The binder, a nanobody, covered a surface near the C-terminus of a replication-relaxation family protein from Evansella, made up of a loop rich in lysine, a β-strand and a short helix. All structures and outcomes described here were computed by a predictive model, and none was tested experimentally.

Target sequence: MIHRDKQIIKAVEKFRCLERYHIERMFFNHCQRPQNNANISLKRLRDRGYLVKAPSRMPYVYIPKSNTSIKRNSNKIDHFLAIADTFIDLAQPKTFDIEPRFNADVRPDIWVVFRNSPFYFEVQRTVYSQKVMQKKIDLYEEFYKSGEWQSFKWQPKNKKVFPYVILLSDCKYDLKTKNVKVFQFKSVHDILITLQTAK

Starting nanobody: QVQLQESGGGLVQAGGSLRLSCAASGSISGILFMGWYRQAPGKEREQVAGIFSDGGTNYADSVKGRFTISRDNDTVYLQMNSLKPEDTAVYYCAALVESKSSRLTLYLYWGQGTQVTVSS

Predicted structure:
Amino acid sequence: MIHRDKQIIKAVEKFRCLERYHIERMFFNHCQRPQNNANISLKRLRDRGYLVKAPSRMPYVYIPKSNTSIKRNSNKIDHFLAIADTFIDLAQPKTFDIEPRFNADVRPDIWVVFRNSPFYFEVQRTVYSQKVMQKKIDLYEEFYKSGEWQSFKWQPKNKKVFPYVILLSDCKYDLKTKNVKVFQFKSVHDILITLQTAK
Amino acid sequence: QVQLQESGGGLVQAGGSLRLSCAASGSISGILFMGWYRQAPGKEREQVAGIFSDGGTNYADSVKGRFTISRDNDTVYLQMNSLKPEDTAVYYCAALVESKSSRLTLYLYWGQGTQVTVSS
Repeated sequence: MIHRDKQIIKAVEKFRCLERYHIERMFFNHCQRPQNNANISLKRLRDRGYLVKAPSRMPYVYIPKSNTSIKRNSNKIDHFLAIADTFIDLAQPKTFDIEPRFNADVRPDIWVVFRNSPFYFEVQRTVYSQKVMQKKIDLYEEFYKSGEWQSFKWQPKNKKVFPYVILLSDCKYDLKTKNVKVFQFKSVHDILITLQTAK
Repeated sequence: QVQLQESGGGLVQAGGSLRLSCAASGSISGILFMGWYRQAPGKEREQVAGIFSDGGTNYADSVKGRFTISRDNDTVYLQMNSLKPEDTAVYYCAALVESKSSRLTLYLYWGQGTQVTVSS
């Protein structure tokens, strides 16, 4: 097994599932025939039993043999594909944690460092009510108040930083927060063209 | 419930000047950022200039020294000098607006755009 094959397997494990598009962008983007090379590698990894495909999906969705828990859960697959899309759209940031876990009850979809700033992302694919979205944001406020985030290794030594919350959604919500700063965008492209530093 | 209305577009000869305005109206509790963007046919929308509530500005390299962004309350201006044919585009205003319920939650709004055409 070549080094790139091991990296592909680990990426599919990290993201829970990926399409050829994501593999192509992550590992073959600089190749002369990136789609062809990705297809060859993915076929080999399936034939050797490292990856499986989700049933009845086009384009193919690859799932790691080591964890097939989402294989038949179309909503979870679409959720993780949206997270993978966000990773690609952010230009594959070096620090990108999927569904980070805390002692607090908050469950961000992503923790990422982007343009030297930490962010939590809520990647919404389904329409939530105002009440449901407000409850999600209330969990970030509880997390803020808990202080748990102040001890993370990425924190600067002097003034501790609570990450901004990015809500990726087609819906606009009128959210109440006391401490947590929330930005609402329809797409990562809108983030890239609007959140530039003055310096 | 926020509307952005651009004005000041039009046809101008190369070397000329235009001043774009964008007024934000509606239920506005505050605006963190306003900016100008442009999109030429067949191209992606790009940032031209932006201004934050603290007065910080940024500019695309292609317009530095020729364009100046300024802001007065909820209105943003783009002074465009020494216009070139490659500045021809639809110019859009955008704003990050504080929500009614909290100054800490922000939405991105877009205007409908104004055409700028620079003839050679």

Numbering was sequential along each chain rather than by an antibody scheme, and residues numbered above 120 belong to the target. At the start, binder CDR3 residues Leu104, Leu106 and Leu108 paired with the target strand through backbone hydrogen bonds to Val182 and Gln184. Ser101 and Ser102 met the target loop, while framework residues Tyr37 and Trp110 rested on the helix. Each candidate was made from, and compared with, the best design so far, termed the parent.

The first candidate combined Ser101 to Trp with Tyr107 to Asn, both in CDR3. Ser101 had hydrogen-bonded to target Asp174, and Tyr107 had lain against Lys172, Tyr173 and Gln184. Scored against the target, the pair gave a predicted loss in affinity. Asn107 formed a hydrogen bond to Gln184 but left Tyr173, and Trp101 touched Asp174 without bonding to it. The lost polar contacts may have mattered, though neither mutation was isolated.

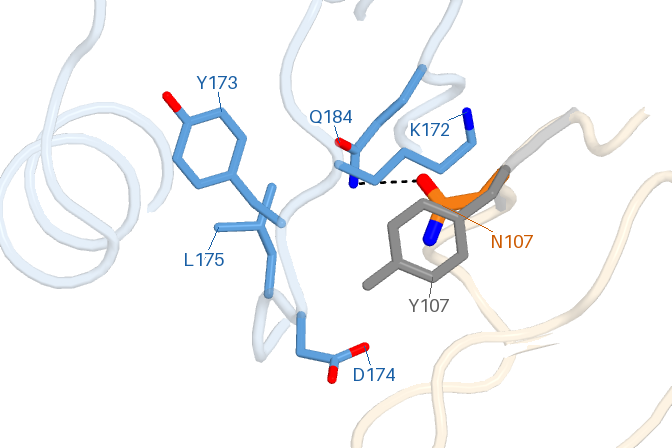
Tyr107 to Asn near Lys172, Tyr173 and Gln184, with the old side chain gray, the new one orange and target residues blue. In every panel, a dashed line is a polar contact in that particular model; the text follows the consensus of the predictions, so the two can differ.

Thr105 to Ile altered a CDR3 residue that sat among target Leu175, Thr177 and Val182 and hydrogen-bonded to the Leu175 backbone. Predicted affinity was higher than the parent's, and the mutation was kept. Isoleucine gave up the hydrogen bond but touched the same neighbors, suggesting that this largely nonpolar patch preferred hydrocarbon to a hydroxyl.

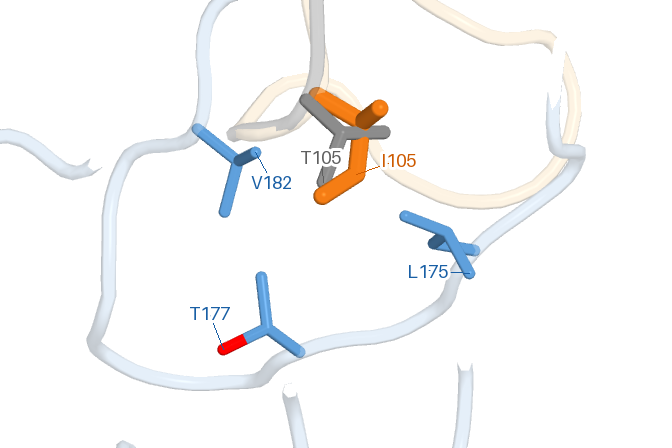
Thr105 to Ile beside Leu175, Thr177 and Val182.

Leu32 to Tyr, at a CDR1 position grazing target Phe183, was paired with Ile105 to Val in that same patch. After these mutations the binder was predicted to bind more tightly, and both were carried forward. Val105 retained Leu175 and Val182, Tyr32 lightly brushed Lys181, Phe183 and Gln196, and binder Phe33 and Phe52 settled against Gln196. Either mutation could have improved the fit.

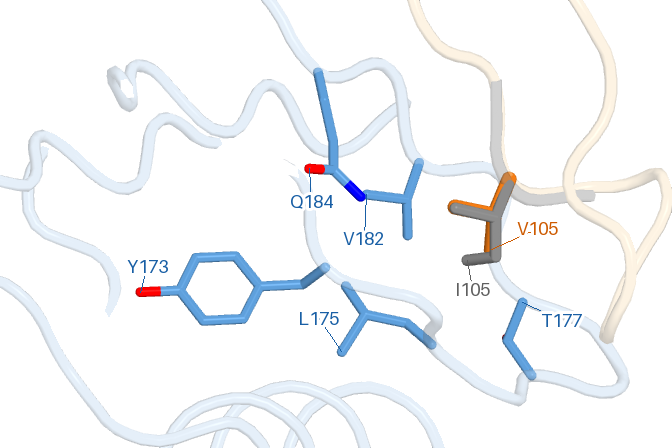
Ile105 to Val beside Leu175, Thr177 and Val182.

Arg103 to Pro changed a CDR3 residue with no persistent target contact. Interaction was predicted to be disfavored in this variant. Proline made only glancing contact with Thr177, and several contacts along the helix rearranged. Its ring may have constrained the backbone just ahead of the paired strand.

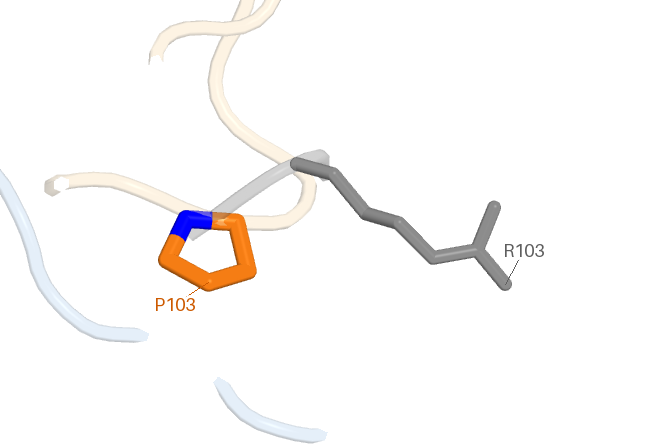
Arg103 to Pro, with no target residue near enough to be drawn.

The next candidate returned Tyr32 to Leu and changed Leu96 to Glu. Tyr32 had skimmed the target, whereas Leu96 in CDR3 had rested on Phe185. The modelled complex showed severely impaired binding, and the binder could not be placed reliably. A carboxylate against an aromatic surface was a plausible cause, although the reversion may have contributed.

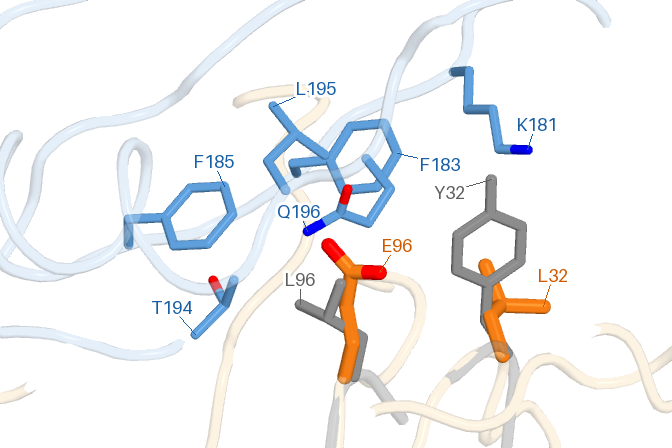
Leu96 to Glu and Tyr32 to Leu, overlaid on the parent's pose near Lys181, Phe183 and Phe185.

Leu106 to Pro replaced a residue that contacted target Phe183 and made backbone hydrogen bonds with Val182 and Gln184. The result was a large predicted loss in affinity, with no dependable binding arrangement. Proline lacks an amide hydrogen and fits poorly within a β-strand, so it probably broke the pairing.

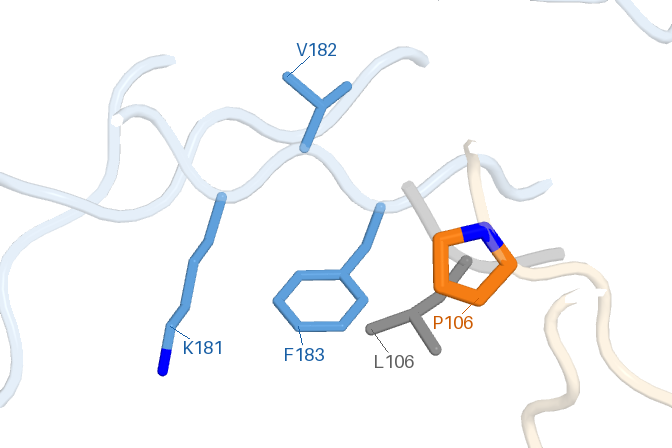
Leu106 to Pro beside Lys181, Val182 and Phe183.

Ser101 to Thr modified a residue bonded to target Asp174 through both side chain and backbone. Computed affinity was similar to that of the parent, which was retained. Threonine preserved the side-chain bond and added contact with Lys176, consistent with either small hydroxyl residue serving here.

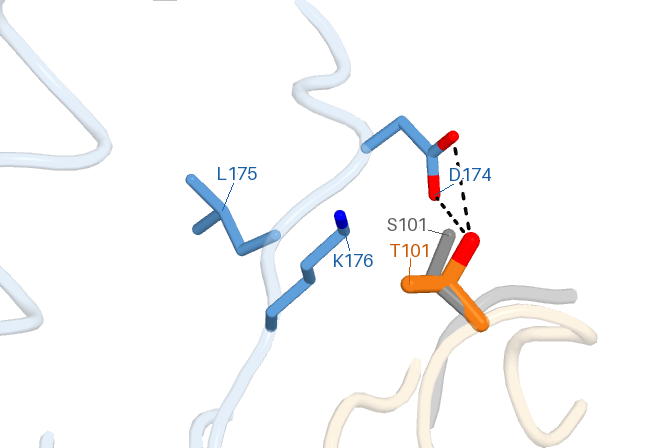
Ser101 to Thr beside Asp174, Leu175 and Lys176.

Phe52 to Asn removed a CDR2 ring that had leaned on target Gln196. The binder was predicted to bind about as before, and the mutation was not adopted. Asn52 made no lasting contact, implying that the ring had contributed little.

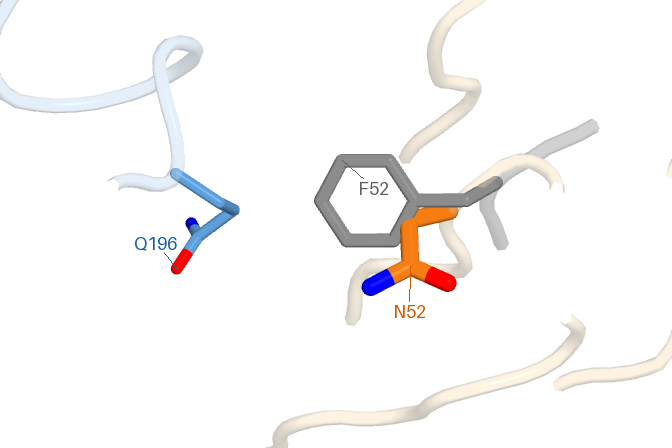
Phe52 to Asn near Gln196.

Phe52 to Thr was then combined with Tyr109 to Lys, replacing the residues that touched target Gln196 and Lys172, respectively. Interaction was predicted to be strongly disfavored. Thr52 reached Ala198, while Lys109, at the end of CDR3, lost steady contact with the target. Since position 52 had tolerated asparagine, suspicion fell on exchanging an aromatic ring for a positive charge near Lys172, but that change was not tested alone.

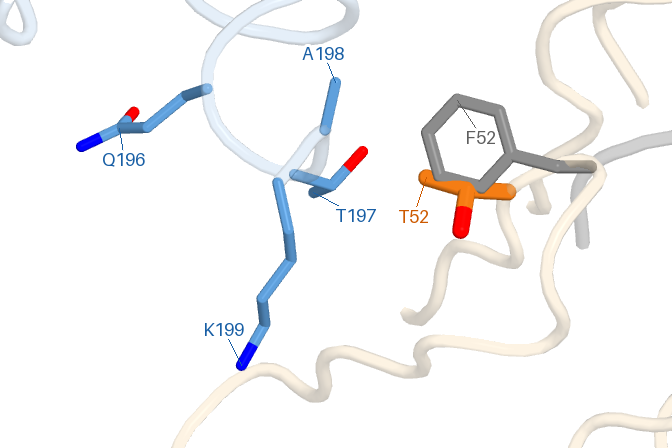
Phe52 to Thr near Gln196, Thr197 and Ala198.

Tyr32 to Lys altered the light CDR1 contact with target Lys181, Phe183 and Gln196. Following this mutation, the complex showed greatly impaired binding in the model. Lys32 hydrogen-bonded to the Lys199 backbone but lay close to Lys181, and binder Leu96 lost its contact with Phe185. Repulsion between the lysines was the likely explanation.

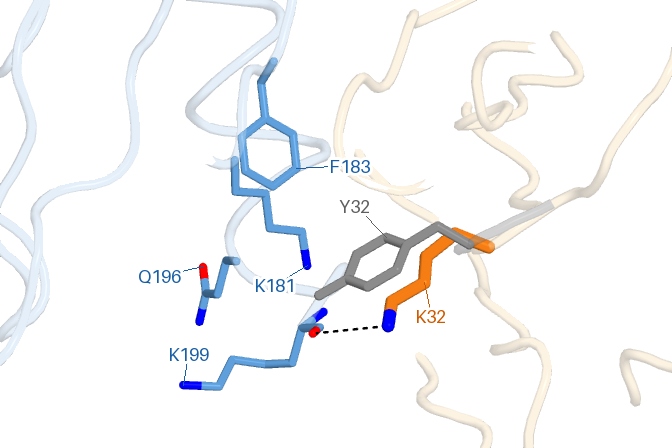
Tyr32 to Lys among Lys181, Phe183, Gln196 and Lys199.

Asn58 to Tyr, at a CDR2 position just within reach of target Gln196, accompanied Ser102 to Asp, where serine had bonded to the Thr177 backbone. Together they produced a large predicted loss in affinity. Tyr58 remained peripheral, and Asp102 kept the bond while contacting Lys176 and Thr177. Binder Ser101 lost its backbone bond to Asp174, but the contacts did not explain so large an effect.

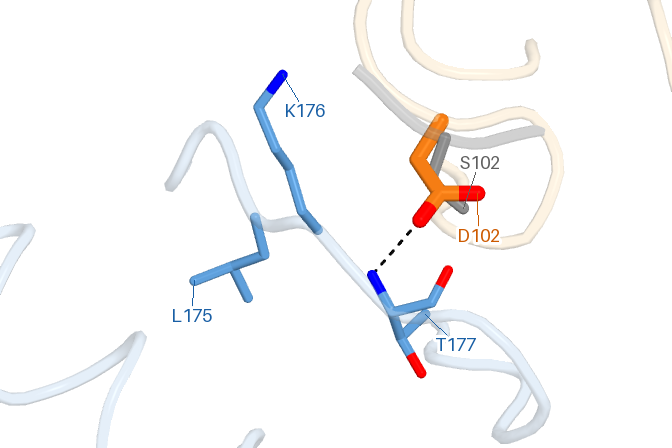
Ser102 to Asp beside Leu175, Lys176 and Thr177.

Val105 to Phe and Tyr107 to Lys changed neighbors on one face of CDR3. Val105 had touched target Leu175 and Val182, and Tyr107 had touched Lys172, Tyr173 and Gln184. Predicted affinity was far lower than the parent's, and no reliable pose emerged. Phenylalanine may have been too bulky, lysine may have been repelled by Lys172, or both.

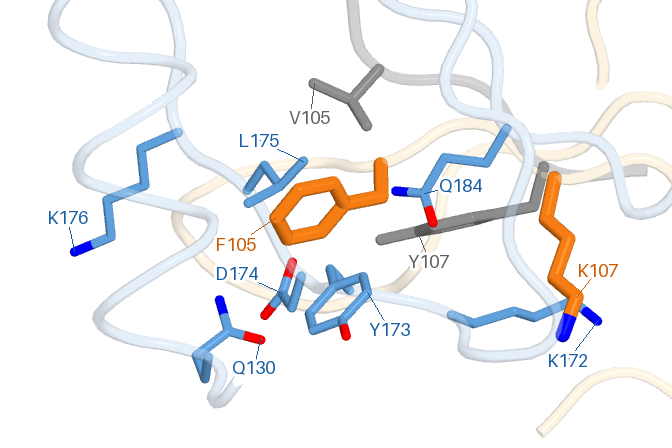
Val105 to Phe and Tyr107 to Lys, overlaid on the parent's pose near Lys172, Leu175 and Gln184.

Tyr32 to Leu, at the edge of the interface, was next paired with Leu104 to Gly. Leu104 had lain against target Asn179 and Val180 and paired with the Val182 backbone. The resulting binder was expected to bind much more loosely. Leu32 contacted Phe183, and Gly104 kept the backbone pairing but no longer covered Asn179 or Val180. Lost packing and added flexibility were plausible causes, though the reversion confounded the comparison.

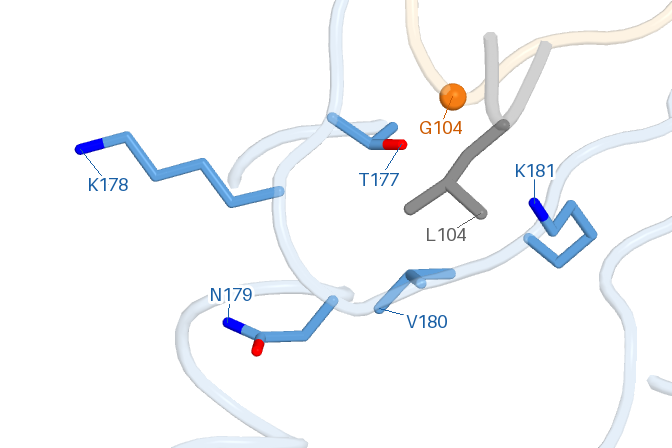
Leu104 to Gly beside the stretch from Thr177 to Lys181.

Tyr107 to Phe and Tyr109 to Leu altered two residues touching target Lys172, the former also hydrogen-bonded to the Tyr173 backbone. The model disfavored interaction in this variant. Phe107 stayed on Lys172 and Gln184 but had no hydroxyl to bond with, and Leu109 scarcely reached Lys172. Either loss could have been responsible.

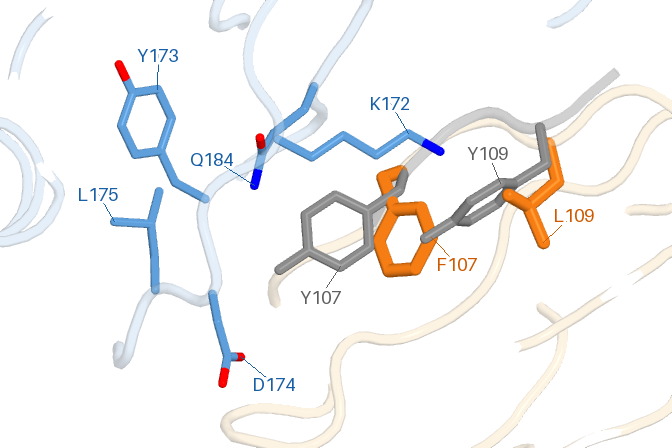
Tyr107 to Phe and Tyr109 to Leu near Lys172, Tyr173 and Gln184.

Phe52 to Tyr was combined with Ser101 to Glu, at the positions contacting target Gln196 and Asp174, respectively. The complex showed impaired predicted binding. Tyr52 shifted to Ala198, while Glu101 touched Lys176 and placed its negative charge near Asp174. Replacing a hydrogen bond with repulsion seemed the likelier cause.

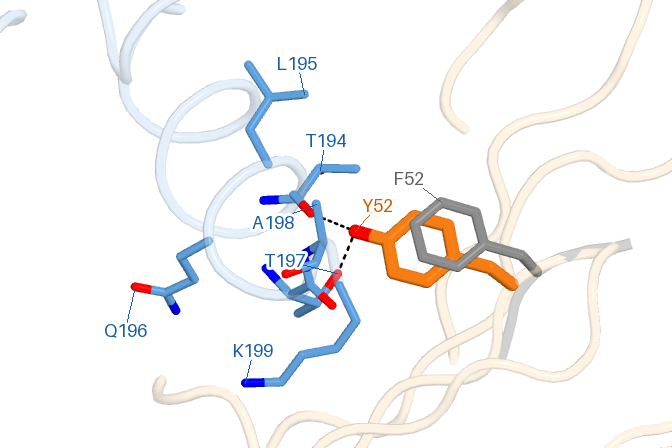
Phe52 to Tyr near Gln196, Thr197 and Ala198.

Leu106 to Val and Tyr107 to Ser reduced two adjacent side chains. Leu106 had contacted target Phe183 within the paired strand, and Tyr107 had spanned Lys172, Tyr173 and Gln184. Scored against the target, this candidate gave a predicted gain in affinity and became the parent. Val106 preserved the pairing and the Phe183 contact, Ser107 hydrogen-bonded to Gln184, and the binder's Leu108 backbone bonded to Lys172. Valine's preference for strands may have helped. Asn107 had made similar contacts in a candidate that fared worse, so the new bonds alone could not be credited.

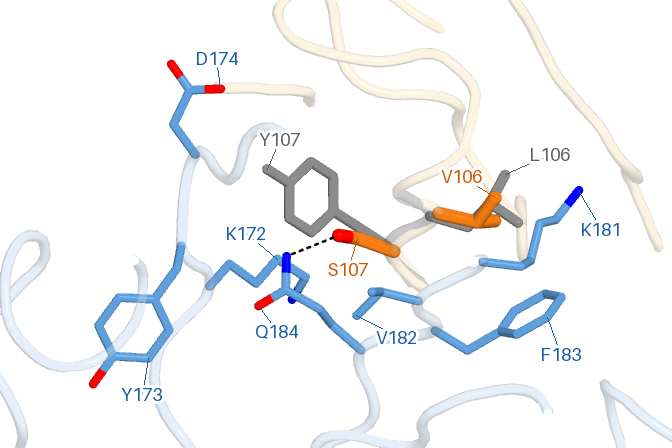
Leu106 to Val and Tyr107 to Ser beside Lys172, Val182, Phe183 and Gln184.

Phe52 to Leu, by then only skirting target Lys199, was paired with Leu104 to Glu, where leucine covered Lys178 through Lys181. Computed affinity was lower than the parent's. Leu52 stayed marginal. Glu104 kept the backbone pairing and formed a salt bridge with Lys181, but left Lys178, Asn179 and Val180, suggesting that the charge pair did not make up for the lost packing.

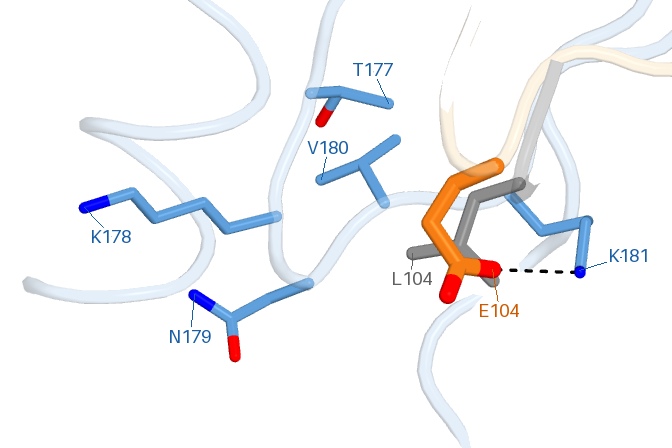
Leu104 to Glu beside the stretch from Thr177 to Lys181.

Leu104 to Ile, made alone, changed only the branching of the residue that covered target Lys178 through Lys181 and paired with Val182. The binder was predicted to bind far more loosely. Ile104 touched only Thr177 and lost the backbone pairing, while binder Ser101 and Ser102 lost their hydrogen bonds to the loop. Branching next to the backbone probably displaced this segment, indicating that shape mattered as well as hydrophobicity.

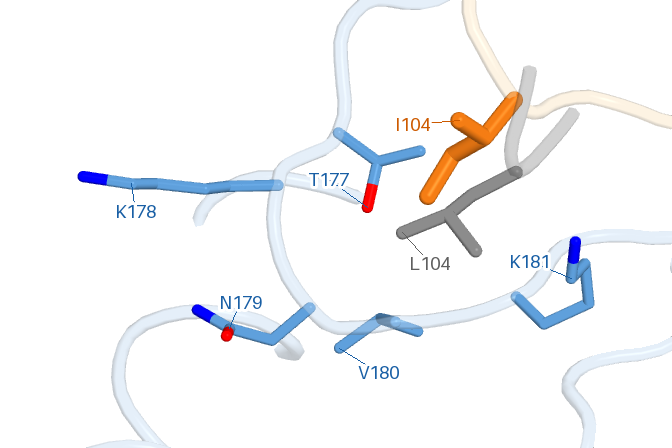
Leu104 to Ile beside the stretch from Thr177 to Lys181.

The best design overall carried Leu32 to Tyr, Thr105 to Val (by way of Ile), Leu106 to Val and Tyr107 to Ser. It had a confidently modelled interface and was predicted to bind far better than the starting nanobody.

Final nanobody: QVQLQESGGGLVQAGGSLRLSCAASGSISGIYFMGWYRQAPGKEREQVAGIFSDGGTNYADSVKGRFTISRDNDTVYLQMNSLKPEDTAVYYCAALVESKSSRLVVSLYWGQGTQVTVSS

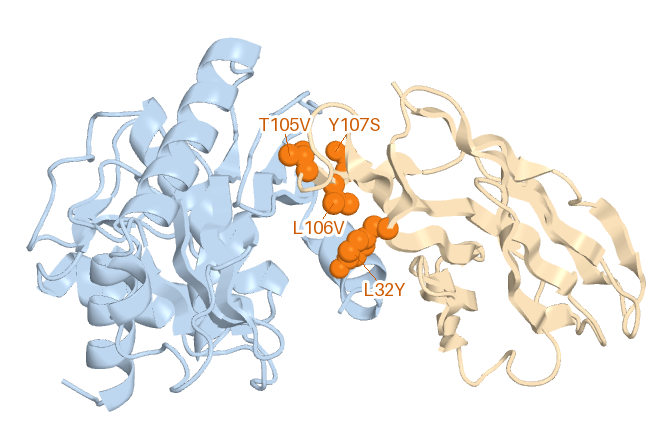
The final complex, with the target pale blue, the binder pale orange and side chains differing from the start as orange spheres.

The predictions favored a binder whose CDR3 extended the target strand, with positions 104, 106 and 108 bonding to the backbone of Val182 and Gln184. Along this segment they favored leucine at 104, a compact aliphatic residue at 105 against Leu175, and valine at 106 over Phe183, together with serine at 107 beside Gln184. The favored designs also had small hydroxyl residues at 101 and 102 for Asp174 and Thr177, leucines at 96 and 108 on Phe185, and tyrosines at 32 and 109 near Phe183 and Lys172. Framework Tyr37 and Trp110 covered helix residues Ile193 and Thr194 but were never varied, and position 52 appeared not to need its ring.

The predictions argued against proline at 103 or 106, isoleucine at 104, and lysine at 32 beside target Lys181. Less certainly, because the mutations came in pairs, they disfavored lysine near target Lys172, acidic residues facing Asp174 or Phe185, a bulky ring at 105, and glycine or glutamate in place of Leu104.